How does a small helical protein grip a surface where exposed aromatic rings, aliphatic side chains and bare backbone lie among charged groups? It has to cover the greasy parts without stranding the polar ones away from water. That is the problem facing an 84-residue minibinder against the DNA-binding phage zinc finger domain-containing protein of Nocardia cyriacigeorgica. Nothing here is measured in a lab: both the structures and the effects of edits are computer predictions.

The target sequence: MPDTHRPMRLSARDIDQQRAALKVACPYRPCSAPAGEACTFVAYDGSRVATRLQHPARVNRARQEADNV

The starting binder, our first working design: NPEELIKKFKKGLAKELHGTVKEGGDPETAFLYFSEIIIQEFELIYKKSSSKKELKKLLNLFKSELSKLYKEIFNFLIIIIKSQ

Here is the predicted structure of the unmutated complex.
């Protein structure tokens, strides 16, 4: 994958948060990515592109659900 | 019309900032997300440009909008910090 983007340099905590975010649906309505699928954004050319990092609201939702044991 | 398209991207990203951060995202997570989206947009422009002349034009347009976009993101993150 010669064009594979490199994610921003993330701490181990950030990586764990991103994994947890993927386990819940994104609560940001224009995105609404289901659990297991990456969030999306609309690029300059109008195409919908998968994000490499999930929406902040999704990360927060996953954190809140993990705290609710 | 690349100028119009980049303005639409900027407006869309501003809407994401307001919508997603208002739902309780912390400032560090928001900064990481929007920084990554800006990088992904640069990569897309770089890969999809059909000529070096088109690439320079698109990058200059995007760069001229980028400082405005960073101001918006930074100011909004300050609001989040203050609201906590």

What does E16Y do in the binder's first helix, where the glutamate rests against target Y28 and H55? The design underperforms badly in silico. The tyrosine meets target P56 instead, the binder shifts, and its L5 and F9 lose hold of target Y44 and F41. The ring may be too bulky for the original arrangement.

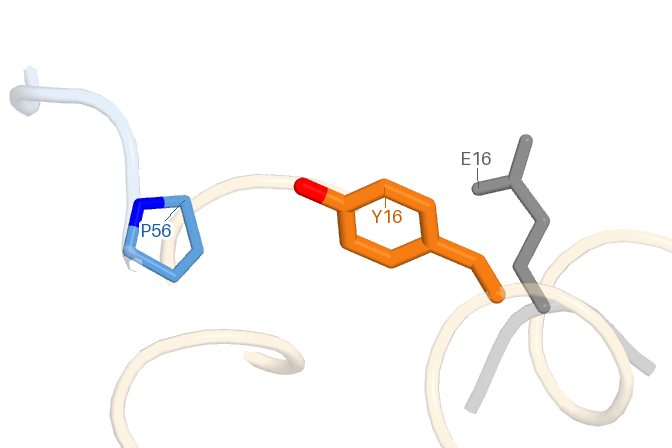
E16Y near target P56, with the old binder laid onto the new pose, the old side chain gray, the new one orange and target residues blue. These views use one predicted model apiece and draw its polar contacts as dashes; a bond that most other predictions lack is treated as absent in the text.

How does Y33S fare in the second helix, where the tyrosine lies along target L53, Q54, H55 and P56 and hydrogen-bonds to H55? It underperforms by a wide margin. Serine touches P56 and bonds to the Q54 backbone, but the binder moves and loses contacts from its first helix. The ring probably helps seat the whole interface.

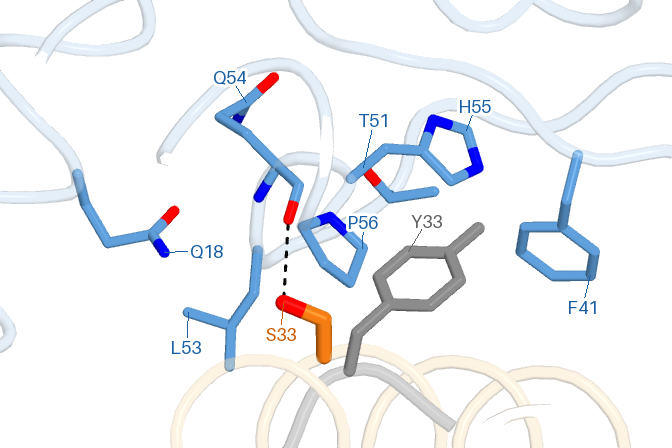
Y33S beside target L53, Q54, H55 and P56.

What about Y33L, which offers that same stretch a leucine? This underperforms the working design. Leucine reaches target T51 and keeps L53, Q54 and H55, but gives up P56 and the hydrogen bond. Hydrophobic bulk alone seems insufficient.

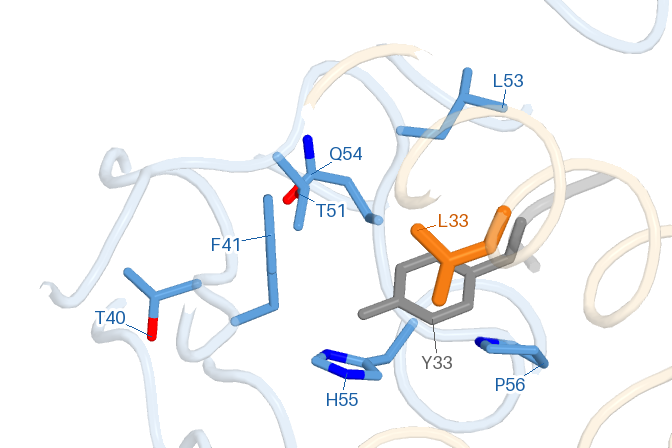
Y33L with target T51 and L53 through P56.

What happens when L32N is paired with I39D? Binder L32 sits against target M8 and L10, while I39 only grazes target R52. Together the edits underperform in silico. Asparagine merely brushes target M8, D14 and L53, and aspartate forms no salt bridge with R52. Lost hydrophobic packing is a plausible cause, though neither edit is tested alone.

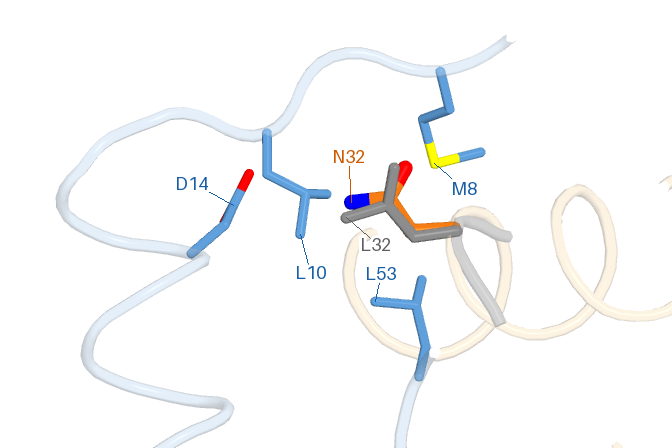
L32N among target M8, L10, D14 and L53.

Can a hydroxyl move between rings, through F9Y and Y33F? Binder F9 contacts target F41, and Y33 hydrogen-bonds to target H55. The exchange underperforms. Both rings keep their neighbors, and F33 adds target T51, but the H55 bond is gone. That fits a useful role for the Y33 hydroxyl, although F9Y could share the blame.

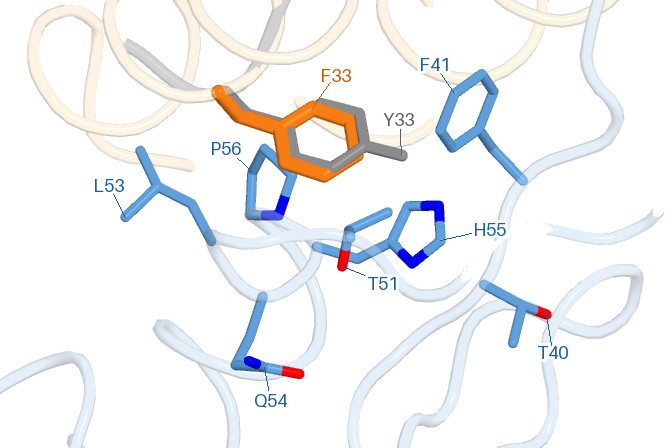
Y33F alongside target T51 and L53 through P56.

Does T20L matter, at a first-helix threonine that touches target P56? The design performs about level with the working design and is not kept. Leucine still meets P56, and the gains elsewhere, including a salt bridge from binder E28 to target R13, bring no evident benefit.

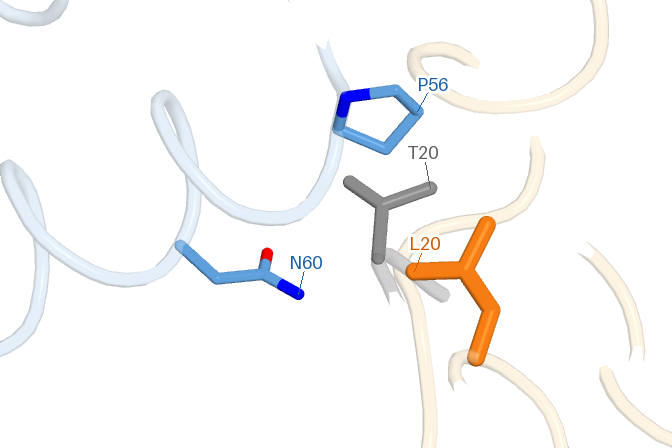
T20L near target P56 and N60, with the old binder overlaid on the new pose.

What follows from G24L with Q40D? Binder G24 is a loop residue with no steady partner, while Q40, in the second helix, nestles against target F41, T51 and R52 and hydrogen-bonds to the backbone of A50 and R52. The pair underperforms severely in silico, and the binder can no longer be placed reliably. Aspartate is shorter and lacks glutamine's hydrogen-bond donor, and leucine might strain the loop, so either could be responsible.

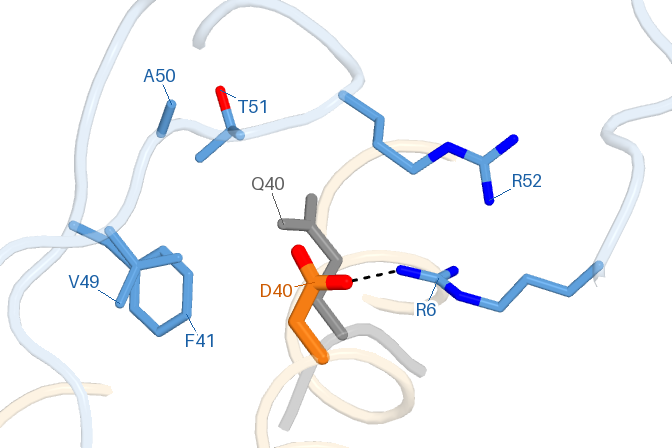
Q40D with target F41, A50, T51 and R52.

How do T29N and I39E work together in the second helix? The threonine contacts target P56 and V59, and the isoleucine lies at the fringe of target R52. This design outperforms the start in silico and becomes the working design. Asparagine keeps only V59, glutamate has no consistent partner in this model, and binder E41 picks up target F41. Extra negative charge may suit the nearby arginines, but the contacts offer no clear explanation, and neither edit can claim the credit.

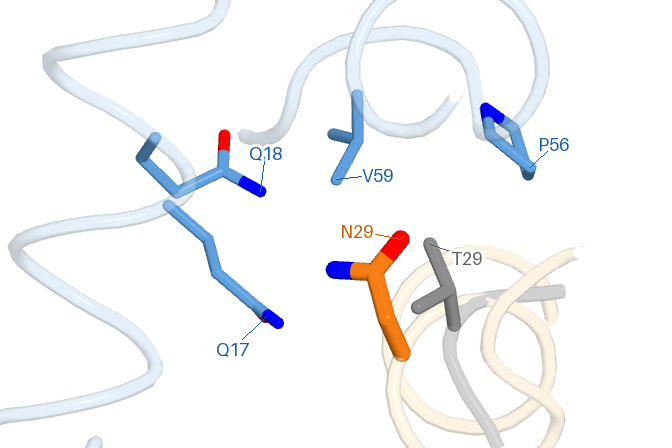
T29N near target Q17, Q18, P56 and V59.

Can two neighbors be shortened, with E36D and I37V? Binder E36 forms a salt bridge with target R52 and touches L53, while I37 lies on target F41 and T51. Performance is essentially unchanged, and the edits are left behind. Both smaller residues keep those partners, and aspartate adds target M8. New contacts from binder E16 and Y33 may offset losses at Q40 and E43.

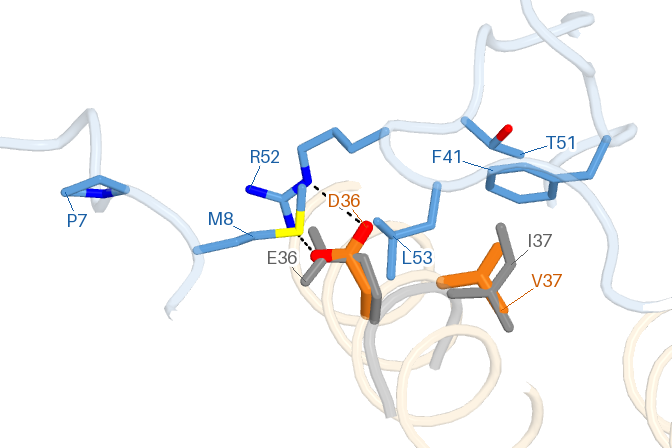
E36D and I37V facing target M8, F41, T51, R52 and L53.

What does I45M change, where the second helix presses an isoleucine against target Y44? It underperforms heavily in silico. Methionine still touches Y44, so the contacts do not explain the drop. A stiff, branched side chain may support the ring better than a flexible one.

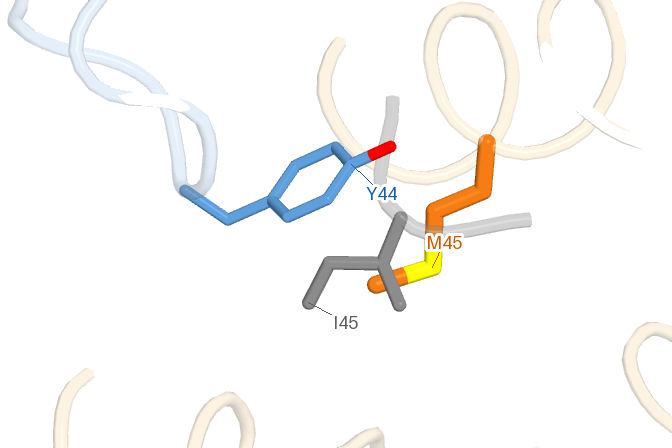
I45M next to target Y44.

Where do G12N and E41R lead? Binder G12, in the first helix, skims target Y28, while E41 contacts target F41, A43 and Y44 and hydrogen-bonds to the Y44 backbone. The result greatly underperforms the working design. Asparagine finds no stable contact, arginine retains only F41, and binder I6 and L44 come away from Y44. Arginine cannot accept a hydrogen bond as glutamate does, which may loosen this region, though G12N could also contribute.

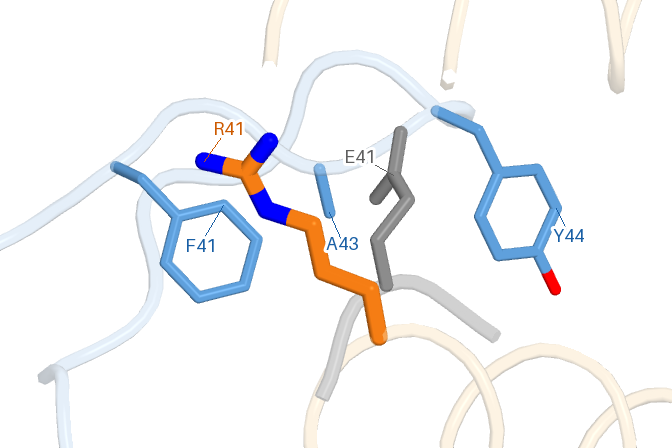
E41R beside target F41, A43 and Y44.

What if E23A accompanies Q40T? Binder E23 only brushes target N60 and Q64, whereas Q40 bonds to the target backbone at A50 and R52. In silico, the combination underperforms by a long way. Alanine stays marginal, and threonine touches only target F41. Both designs that shorten Q40 fare poorly, suggesting that its reach matters, although each carries a second edit.

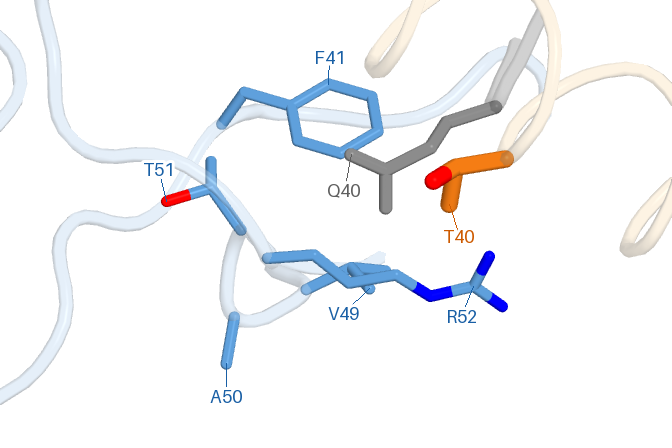
Q40T with target F41 and V49 through R52.

How does the binder take D26S with L32I? In the working design, its loop residue D26 forms a salt bridge with target R13 and a hydrogen bond with Q17, and its L32 rests on target L10, D14 and L53. The design underperforms sharply. Serine holds neither partner, isoleucine hardly reaches its neighbors, and binder N29 loses target V59. Lost charge pairing, a poorer fit from the altered branching, or both could account for it.

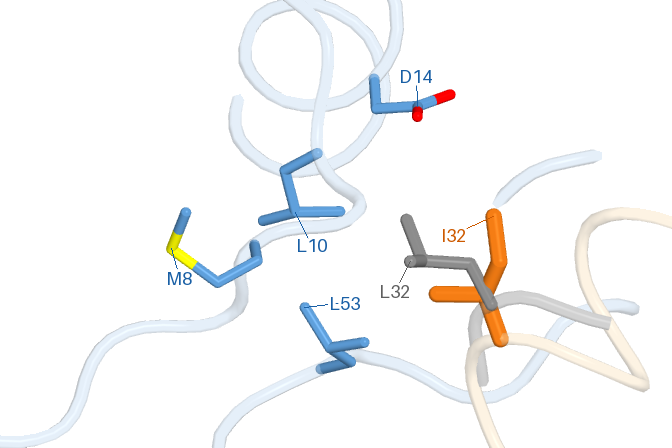
L32I among target M8, L10, D14 and L53.

What comes of N29W, where the asparagine touches target V59? It underperforms drastically in silico, even though tryptophan spreads across target D14, Q18, P56 and V59. The large ring may shield polar groups from water without satisfying them, a cost that smaller threonine and asparagine would largely avoid.

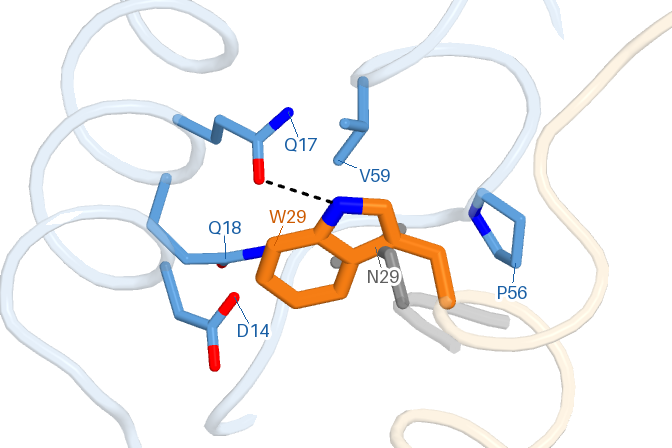
N29W with target D14, Q17, Q18, P56 and V59.

Does one methyl group make a difference in G12A, where glycine lightly meets target Y28? The design underperforms. The alanine's backbone hydrogen-bonds to Y28 and the first helix gains other contacts, while binder E41 loses target F41. A small repositioning may be costly, but the contacts leave the cause uncertain.

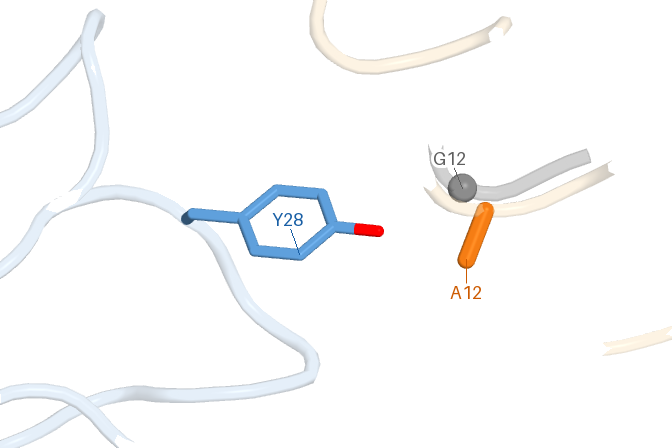
G12A beside target Y28.

What does L44W do in the second helix, where leucine contacts target Y44 and V49? It outperforms the working design in silico and is carried forward. Tryptophan keeps both partners, adds target A43 and S47, and hydrogen-bonds to D45. Binder K48 trades its salt bridge with D45 for a backbone hydrogen bond to Y44. The indole probably suits this turn of the target by offering both a broad face and an NH donor.

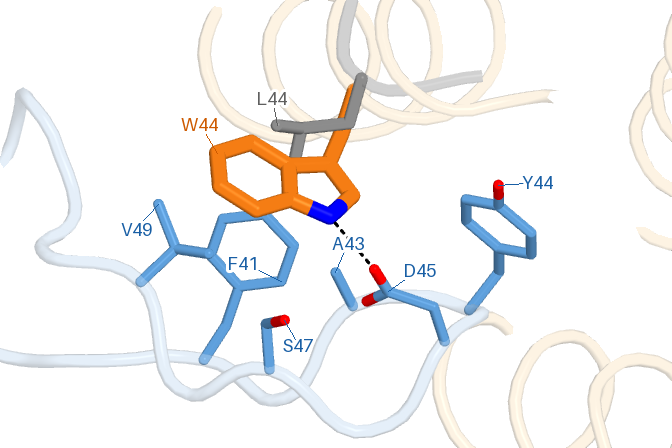
L44W with target A43, Y44, D45, S47 and V49.

With tryptophan now next door, how does I45M behave at the isoleucine that touches target Y44? It underperforms the new working design. Methionine keeps that contact, but binder I6 loses it, and the links from binder D26 to target Q17 and from E36 to target M8 disappear. Two backgrounds now suggest that isoleucine's shape matters here.

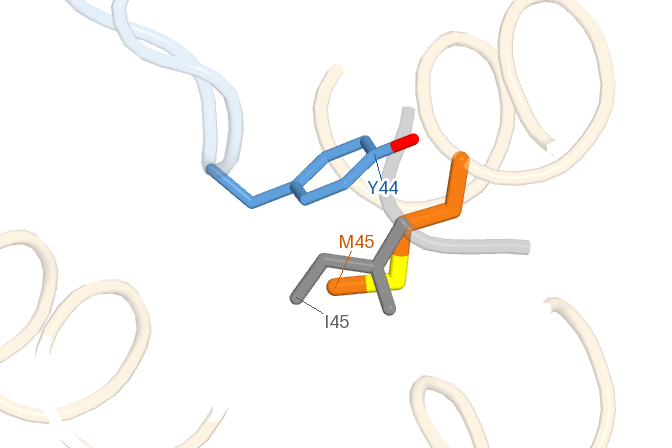
I45M and target Y44.

The best design overall carries T29N, I39E and L44W. It far outperforms the start in silico, and its interface is predicted with confidence.

Its sequence: NPEELIKKFKKGLAKELHGTVKEGGDPENAFLYFSEIIEQEFEWIYKKSSSKKELKKLLNLFKSELSKLYKEIFNFLIIIIKSQ

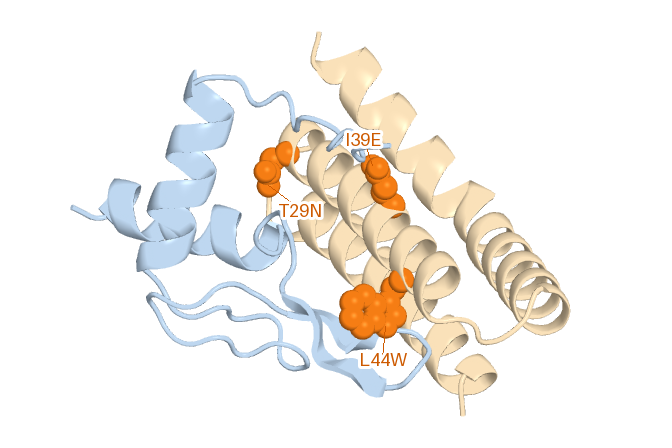
The final complex, with the target pale blue, the binder pale orange and side chains that differ from the start as orange spheres.

The predictions favor a binder whose second helix carries most of the interface. Its center calls for tyrosine at 33, covering target L53 through P56 and bonding to H55. Glutamine at 40 and glutamate at 41 reach the target's backbone, while leucine at 32 and aspartate at 26 engage its N-terminal region, though the evidence for these four comes from paired edits. Around target Y44, the preference is for tryptophan at binder position 44 and isoleucine at 45. Acidic binder residues at 36, 39 and 43 face target R6 and R52, with E39 pairing with R6 in the final model, and a small polar residue suits position 29.

Leucine at binder position 20 and joint shortening at 36 and 37 appear tolerated. The predictions disfavor large rings at 16 and 29, methionine at 45, and replacing G12 or Y33, and they caution against shortening Q40 or reversing the charge at 41. Extra bulk is favored where both its shape and its polar groups match the target, as tryptophan's appear to at 44.